# Nanobody mutations against a putative metal-binding protein

The target was a putative metal-binding domain-containing protein from Oxalobacteraceae, possibly a single domain of it.

Target sequence: MMLRKLSSALAAIFARSAAANPKIACFHCGERVRQKRVVQVVFDGVCRDVCCHGCAAILSTVEQLGQSKQYLAQKQQLD

Starting nanobody, numbered sequentially along the chain: QVQLVQSGGGLVQAGGSLRLSCAASVRISSLLRMGWYRQAPGKQRELVADILSNGFLLYADSGKGRFTISRDNAKNTVYLQMNRLKPEDTAVYYCHADYGRRGSEEAWGQGTQVTVSS

A model of the two together, with the target as the first chain:
């Protein structure tokens, strides 16, 4: 039925609109920011989203000191 | 402007201990990180220990296992406990904080001499 397909298409449009710029939690500090405002940094081989250049620099320092695995272990324990 | 005021330091014999303190003019829980650097004569300034905004503790290899960084948020103070000191730990020690989320906004303490005699 045409009405069923139209209703499903509207729901999909609303879902896509709601996800267009979602808030996500900073990988380091947990502050929620809009996705288009995130700063990206590679940490332990994975691209991580953080809230600011300060948090990106912090993660880079952890990795330069060779402590990325320790950092991840502590973070997983808190989750 | 964040101000950092250091205390502690001085002369100690090898194997001894010292405790450095650094008081901040703002809540240290609002800082991105706060910690300690040191600079020996003729060398570049190097990180010693750092406390990150999420509470994770970083230690450089030079003092790992001998140095402990801690903080007291109520007193806005960070401490560096240095145990089993060696002559090669002789340096000027600087407290440092980074508080700029948009750029390089940082503060340095005045520095304190630590001298370890053999």
């Amino acid at each position: 039925m045409m009405l069923r397909k139209l209703s499903s298409a509207l729901a999909a449009i609303f879902a896509r609109s709601a996800a267009a710029n979602p808030k996500i939690a900073c990988f380091h500090c947990g502050e929620r920011v809009r996705q288009k405002r995130v700063v990206q940094v590679v940490f332990d081989g994975v691209c991580r989203d953080v809230c600011c250049h300060g948090c990106a620099a912090i993660l880079s320092t952890v990795e330069q000191l060779g402590q990325s695995k320790q950092y991840l272990a502590q973070k997983q324990q808190l989750d | 402007q964040v101000q950092l005021v250091q205390s502690g330091g001085g002369l100690v014999q090898a194997g001894g201990s010292l405790r450095l303190s650094c008081a901040a003019s703002v809540r240290i829980s609002s800082l991105l990180r706060m910690g300690w650097y040191r600079q020996a004569p003729g060398k570049q300034r190097e990180l010693v220990a750092d406390i990150l905004s999420n509470g994770f503790l970083l230690y450089a290899d030079s003092g790992k296992g001998r140095f402990t960084i801690s903080r007291d948020n109520a007193k806005n103070t960070v401490y560096l406990q240095m145990n089993r000191l060696k002559p090669e730990d002789t340096a000027v020690y600087y407290c440092h904080a980074d508080y700029g989320r948009r750029g390089s906004e940082e503060a340095w303490g005045q520095g304190t001499q630590v001298t370890v005699s053999s």

Every structure and every effect on binding described here was computed, and none was measured.

Trial 1. With S53N and Y59K in the binder's CDR2, computed binding went up. N53 hydrogen-bonded to target H28 as serine had, and K59 kept the backbone hydrogen bond to target Q67, a bond that requires no particular side chain. These unchanged contacts did not explain the gain. Both mutations were carried forward, and this design became the current lead.

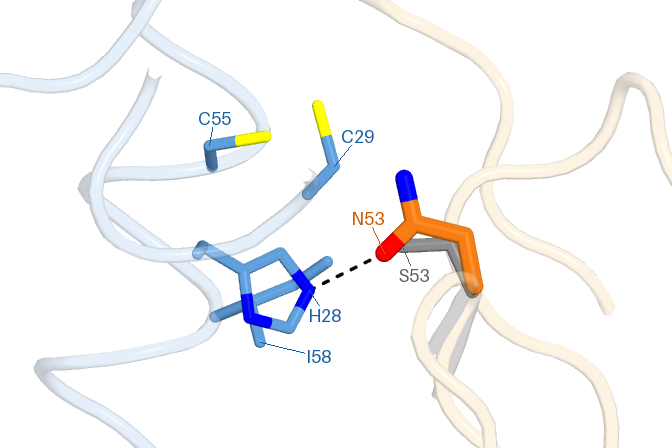
S53N near target H28, C29, C55 and I58, with the old side chain in gray, the new one in orange and target residues in blue. Dashes in these pictures mark polar contacts in a single prediction; only those that persist from model to model count as bonds in the text.

Trial 2. G55R and L58I, also in CDR2, sent computed binding sharply down. Binder G55 had only grazed target Q74, while L58 had rested against V62, L65 and Q67 in the target's helical region. The variant could not be placed reliably on the target. Arginine may have crowded the loop, or isoleucine, which branches closer to the backbone, may have fitted less well than leucine.

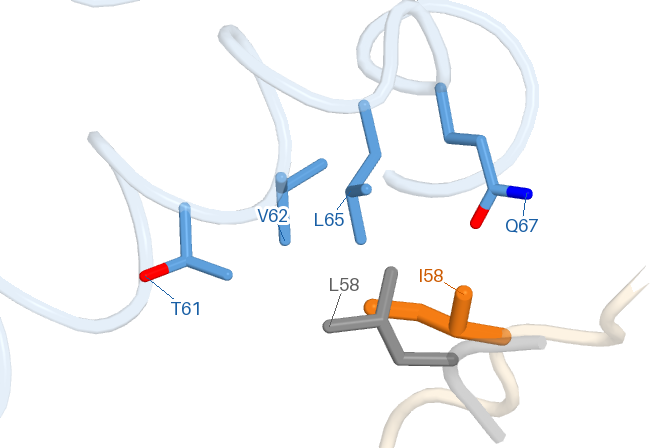
L58I with target T61, V62, L65 and Q67.

Trial 3. The pair L32T, in CDR1, and N54L, in CDR2, was predicted to be strongly deleterious. Binder L32 had lain against target G54. Binder N54 had nestled against target H28, hydrogen-bonding to its side chain and backbone and to target Y71. No convincing complex emerged. Leucine is close to asparagine in size but has no side-chain hydrogen bonds to offer, a plausible cause of the loss.

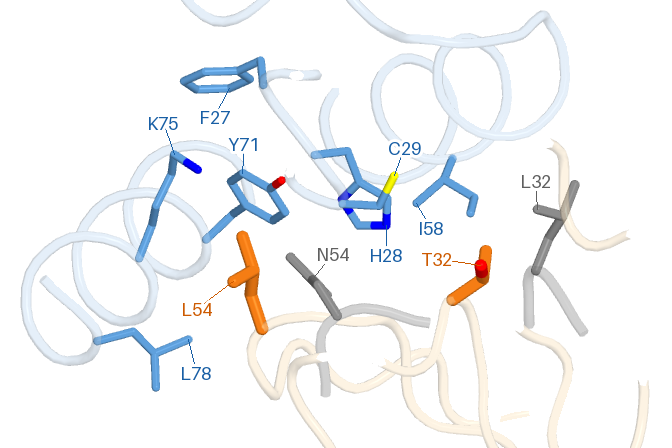
N54L and L32T with target residues including H28, C29, I58 and Y71.

Trial 4. When N54L was combined with L52Y, computed binding again fell steeply, and the binder's position was uncertain. Binder L52 had made nonpolar contact with target H28 and I58. A tyrosine ring may have been too large there, but the missing amide at binder position 54 could equally have been responsible.

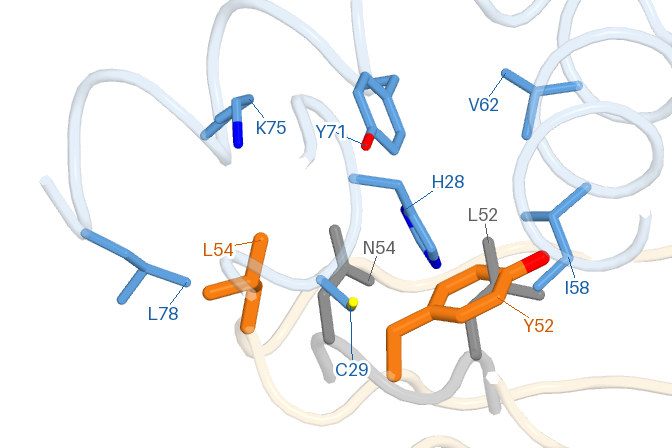
N54L and L52Y with target residues including H28, I58, V62 and Y71.

Trial 5. L32A, F56E and L58E together brought a large drop in computed binding, with no dependable binding mode. In CDR2, binder F56 had leaned on target Q70, Y71 and Q74, beside the patch covered by L58. Glutamates at both positions would put negative charges where hydrophobic side chains had been sheltered, which was probably costly. Alanine also offered less surface to target G54.

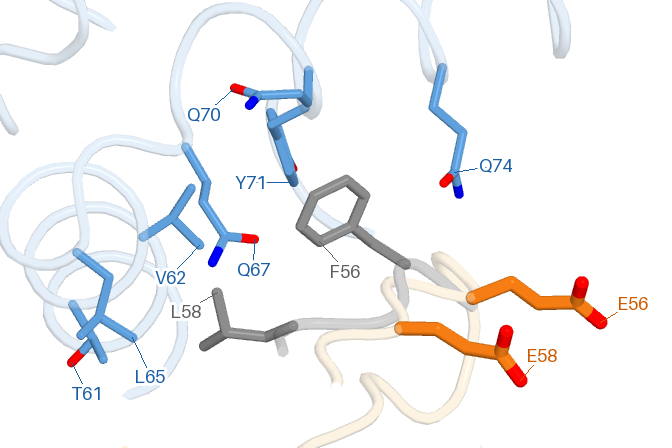
L58E and F56E, with the variant laid onto the earlier design's pose, near target V62, L65, Q67, Y71 and Q74.

Trial 6. For N54T with L58V, the prediction was strongly deleterious. Here the modelled complex showed what had changed. Binder T54 touched target H28 and C29 but made none of asparagine's hydrogen bonds, and V58 only brushed target V62, L65 and Q67. Both replacements seemed too short to do the work of the originals, even though one stayed polar and the other hydrophobic.

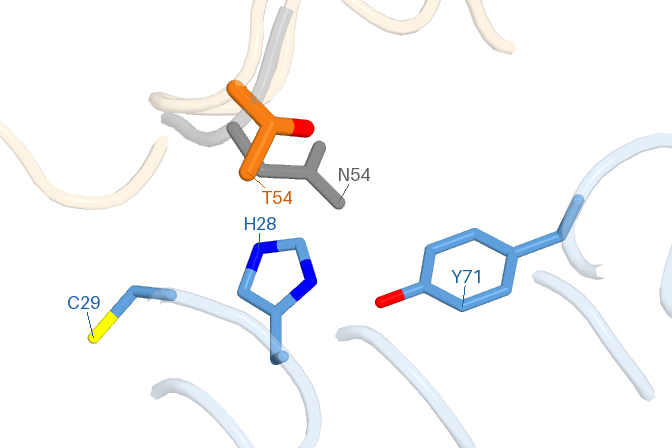
N54T beside target H28, C29 and Y71.

Trial 7. R33E in CDR1, together with L52V, took computed binding far down and left the docking unresolved. In the current lead, binder R33 had only light contact with target I58 and T61, while L52 sat against target H28 and I58. Valine may have fallen short of that surface, and the charge reversal may have added to the damage.

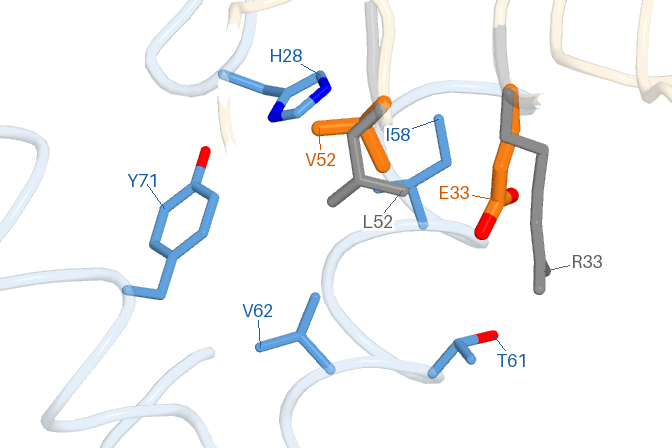
L52V and R33E, with the variant laid onto the earlier design's pose, near target H28, I58, T61 and V62.

Trial 8. L32W, F56Y and the CDR3 mutation R101G were predicted to be highly deleterious as a set. Yet binder W32 spread from target G54 onto C52, C55 and I58, and Y56 kept its ring contacts while adding a hydrogen bond to target Q67. The visible loss was at binder position 101. Arginine had formed a salt bridge with target E31, contacted C52 and made backbone hydrogen bonds with H53 and G54, whereas glycine merely skimmed the last two. A more flexible CDR3 may have outweighed the added contacts.

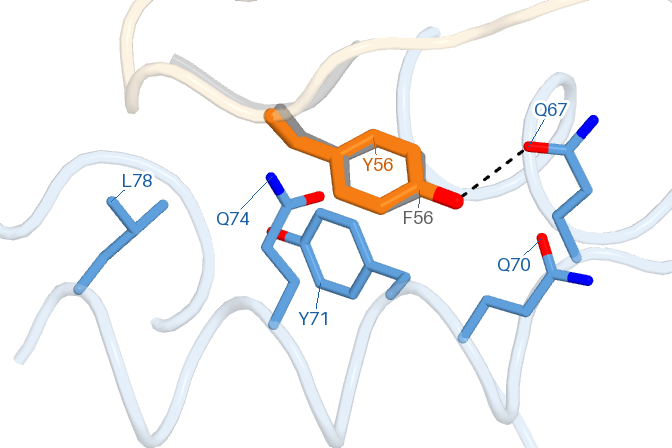
F56Y with target Q67, Q70, Y71, Q74 and L78.

Trial 9. Computed binding went down with the CDR2 mutations L52I and L57M. Binder I52 kept target I58 but let go of H28, and position 57 remained marginal, touching target Q67 lightly and no longer Q74. Binder F56 gained contact with target V62, but N54 lost its hydrogen bonds to the H28 backbone and to Y71. Even conservative mutations could apparently shift the loop enough to disturb a neighbor.

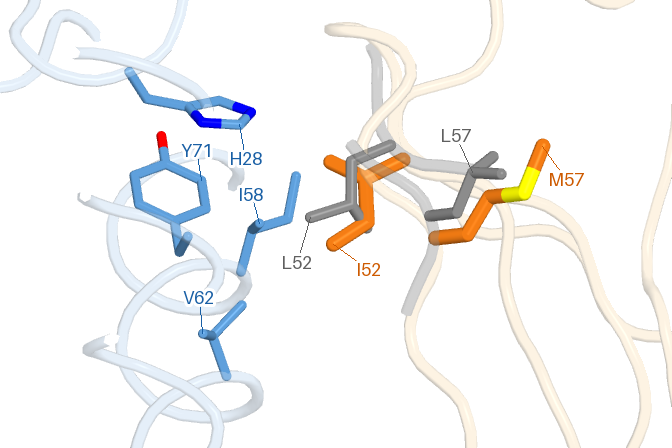
L52I and L57M with target H28, I58, V62 and Y71.

Trial 10. L32I, N54R and F56S lowered computed binding greatly, and no trustworthy arrangement of the two proteins was found. Arginine can donate hydrogen bonds, but it was probably too long to take asparagine's place against target H28. Serine could hardly replace a phenyl ring along target Q70, Y71 and Q74. The part played by I32, formerly a leucine against target G54, was unclear.

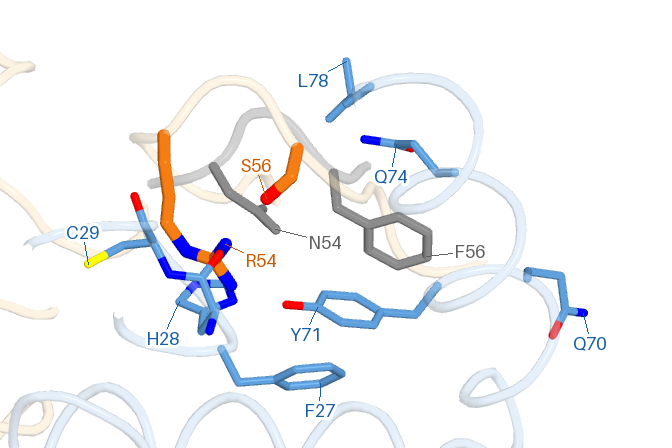
N54R and F56S, with the variant laid onto the earlier design's pose, near target H28, Q70, Y71 and Q74.

Trial 11. N54M and F56T gave another strongly deleterious prediction, without a well-defined complex. Methionine lacked the amide that had bonded to target H28 and Y71, and threonine lacked the broad face that had covered the target helix. Two neighboring CDR2 contacts were probably weakened at once, so neither mutation could be singled out.

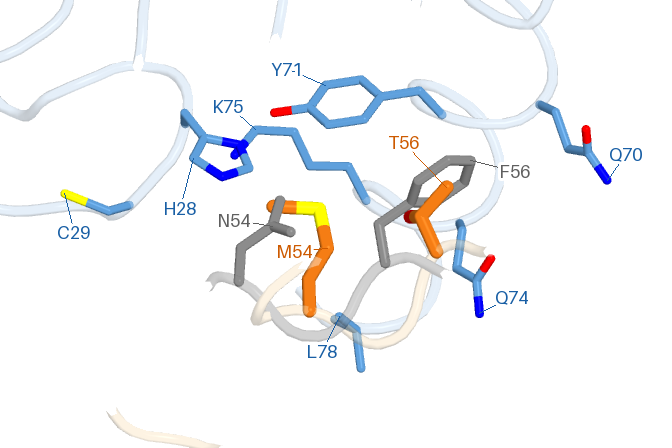
N54M and F56T with target residues including H28, Q70, Y71 and Q74.

Trial 12. With L32I, G55L and K59R, computed binding dropped a long way, and the binder could not be positioned with confidence. Binder K59 had bonded to target Q67 through its backbone, which arginine could in principle also do. G55 was a likelier suspect despite its faint contact with target Q74. Glycine permits backbone angles that other residues resist, and it may have let CDR2 turn between N54 and F56.

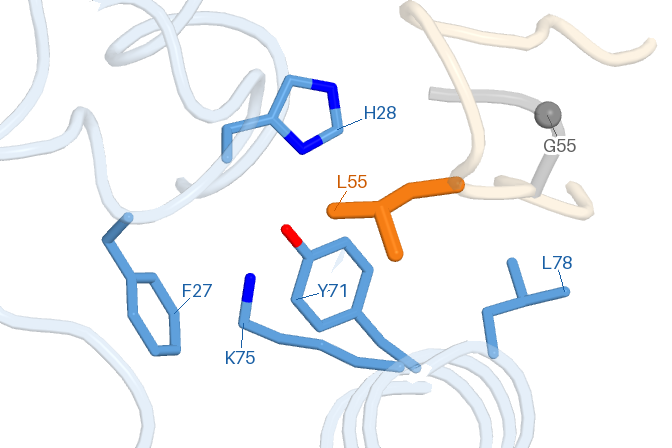
G55L with target F27, H28, Y71, K75 and L78.

Trial 13. The combination of F56P, L58R and K59Y was predicted to be severely deleterious and yielded no credible complex. Proline removed the ring that had lain on target Y71 and restricted the backbone, while arginine brought charge to the patch around target V62 and L65. Tyrosine at binder position 59 had supported the backbone bond to target Q67 in the starting design, so it seemed the least likely cause.

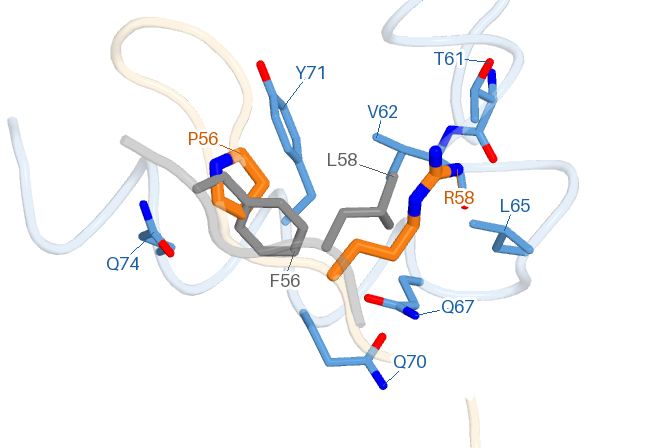
L58R and F56P, with the variant laid onto the earlier design's pose, near target V62, L65, Q67, Y71 and Q74.

Trial 14. Computed binding went far down for N54T, L58F and the CDR3 mutation R102H, and the fit to the target was indeterminate. Binder R102 had been peripheral, just reaching target H53. Threonine had already failed to reproduce the bonds to target H28 in trial 6, and phenylalanine may have been too bulky against target V62, L65 and Q67.

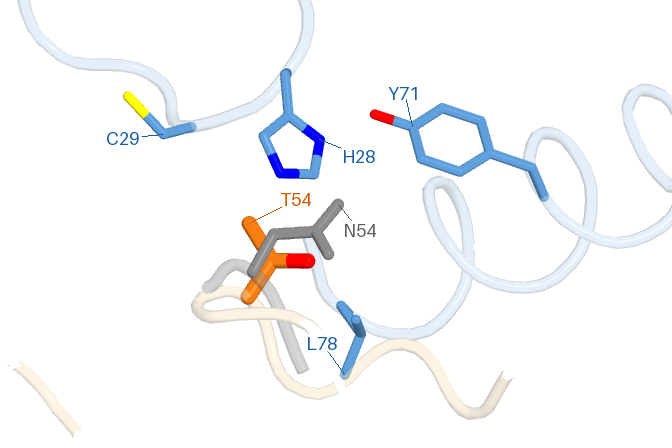
N54T with target H28, C29, Y71 and L78.

Trial 15. L32I with R101T was predicted to be deleterious. Binder I32 gave up target G54 for a slight touch on I58. T101 made no lasting contact, losing arginine's salt bridge to target E31, its contact with C52 and its backbone bonds to H53 and G54. A residue branched near the backbone may have suited this stretch of CDR3 poorly. The milder drop also suggested that L32I alone did not account for trials 10 and 12.

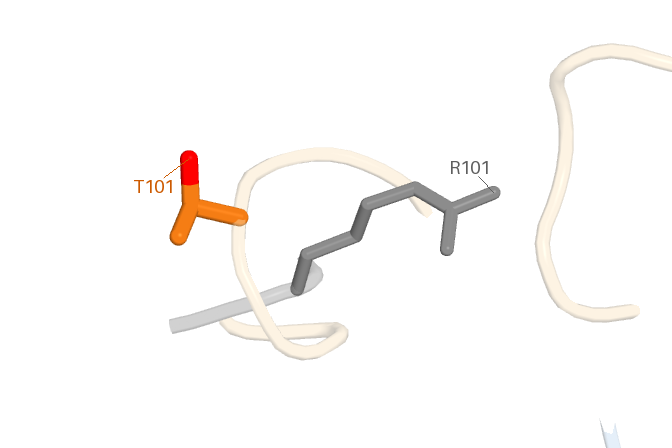
R101T, with the old binder laid onto the new pose and no target residue close enough to be drawn.

Trial 16. Y99W and R101K, both in CDR3, were predicted to be beneficial. Binder K101, long and positive like arginine, preserved the salt bridge to target E31, the contact with C52 and the backbone bonds to H53 and G54. Neither tyrosine nor tryptophan at binder position 99 engaged the target consistently, so the contacts left the gain unexplained. Both mutations joined the current lead.

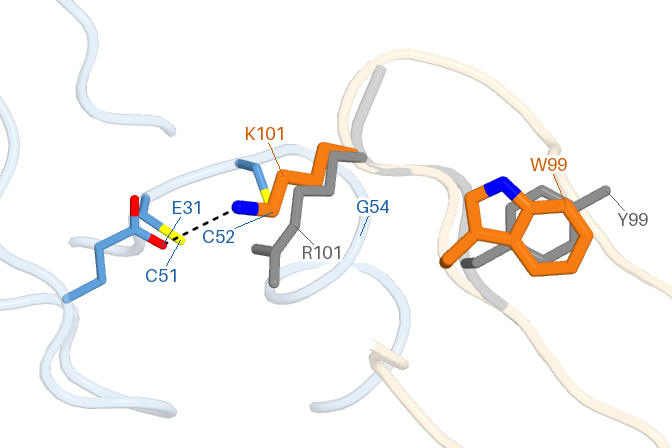
R101K and Y99W with target E31, C51, C52 and G54.

Trial 17. After G100N and K101R, computed binding went down. Binder position 100 lost its faint contact with target G54, and R101 only grazed target C52, without the salt bridge or backbone bonds. In CDR2, N54 also lost its bond to the target H28 backbone. Since arginine had made the full set of contacts earlier, replacing the neighboring glycine may have reshaped CDR3.

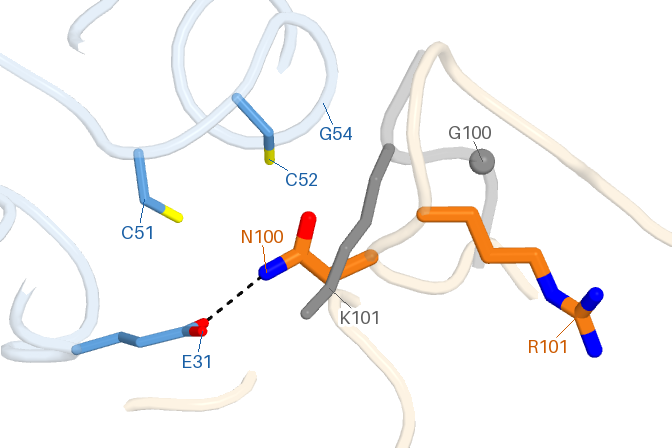
K101R and G100N with target E31, C51, C52 and G54.

Trial 18. N53S, K101R and R102Y produced a large fall in computed binding. Binder S53 still hydrogen-bonded to target H28, but the adjacent N54 lost a bond to that histidine. R101 kept target C52 and the backbone bonds, though not the E31 salt bridge. Y102 left target H53 to lie against C52 and hydrogen-bond to R37. The new contacts apparently did not make up for the lost ones.

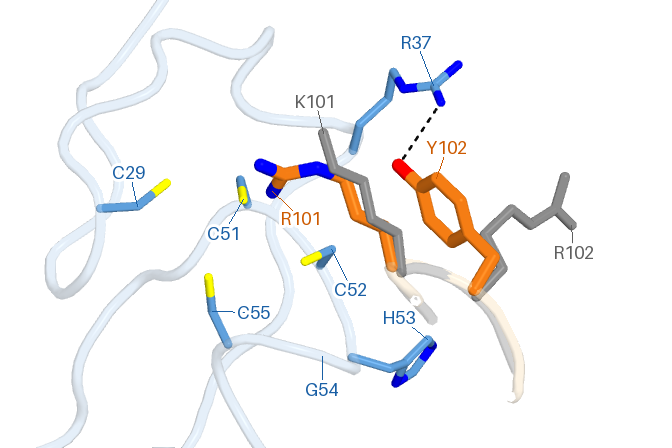
K101R and R102Y with target residues including R37, C52, H53 and G54.

Trial 19. With D98G, K101R and R102Y, computed binding went up, and all three were kept. Binder position 98 had no stable target contact before or after. R101 retained only its backbone bond to target G54, and Y102 settled against target H53. Binder L32 and R33 gained packing on target I58, as did L52 on Y71. Meanwhile binder F56 left target Q70, L58 left L65, and K59 lost its bond to Q67. The contrast with trial 18 pointed to having G98, keeping N53, or both, and glycine may have let the binder reseat itself.

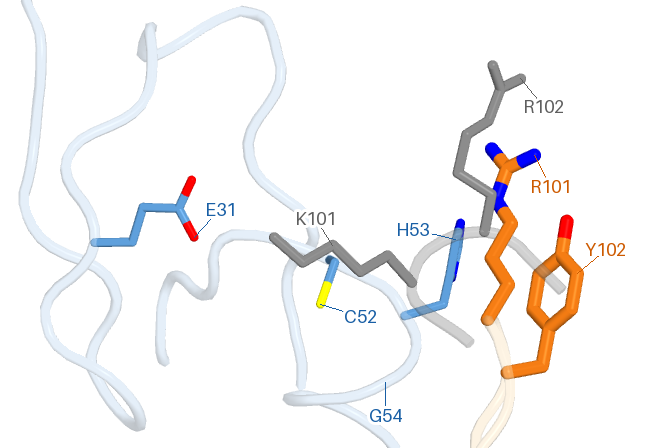
K101R and R102Y with target E31, C52, H53 and G54.

The design from trial 19 was the best overall, with a confidently modelled interface and computed binding far above the start. It carried S53N, Y59K, D98G, Y99W and R102Y, with position 101 back at arginine.

Final sequence: QVQLVQSGGGLVQAGGSLRLSCAASVRISSLLRMGWYRQAPGKQRELVADILNNGFLLKADSGKGRFTISRDNAKNTVYLQMNRLKPEDTAVYYCHAGWGRYGSEEAWGQGTQVTVSS

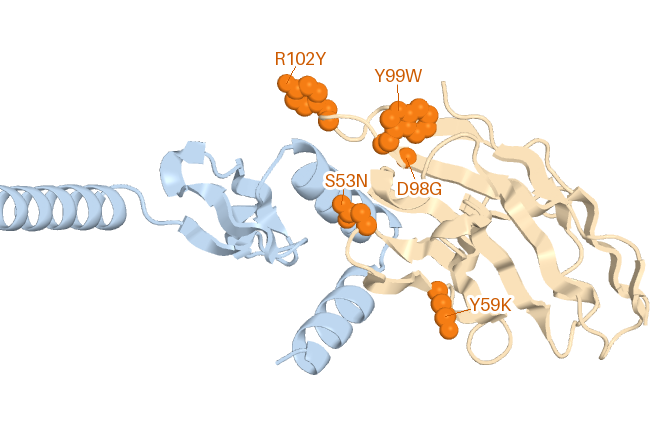
The whole final complex, with the target in pale blue, the binder in pale orange and side chains that differ from the start as orange spheres.

What did this target want from a binder? Mutations always came in groups, so preferences at single positions remain inferences. The predictions favored, above all, a polar grip on the target's H28 loop, with asparagines at binder positions 53 and 54. Every variant that replaced N54 had far lower computed binding.

Around that grip, they favored well-fitted hydrophobic side chains on the target helices: binder L32 on G54 and I58, L52 on H28, I58 and Y71, F56 on Y71, Q74, K75 and L78, and L58 on V62 and Q67. Binder R33 added packing on target I58, and framework L47 on Q67. Binder positions 57 and 59 bonded through their backbones, finally to target Q74 and Q70.

In CDR3, the predictions favored arginine or lysine at position 101, with its backbone bonded to target G54; the salt bridge to target E31 was dispensable. Y102 against target H53 was favorable in the design that also had G98, W99 and N53.

The predictions argued against charged or small residues at binder positions 56 and 58, against even similar substitutes for the leucines at 32, 52 and 58, and against replacing the glycines at 55 and 100. They favored keeping the CDR2 core intact and exploring CDR3 around positions 100 and 101.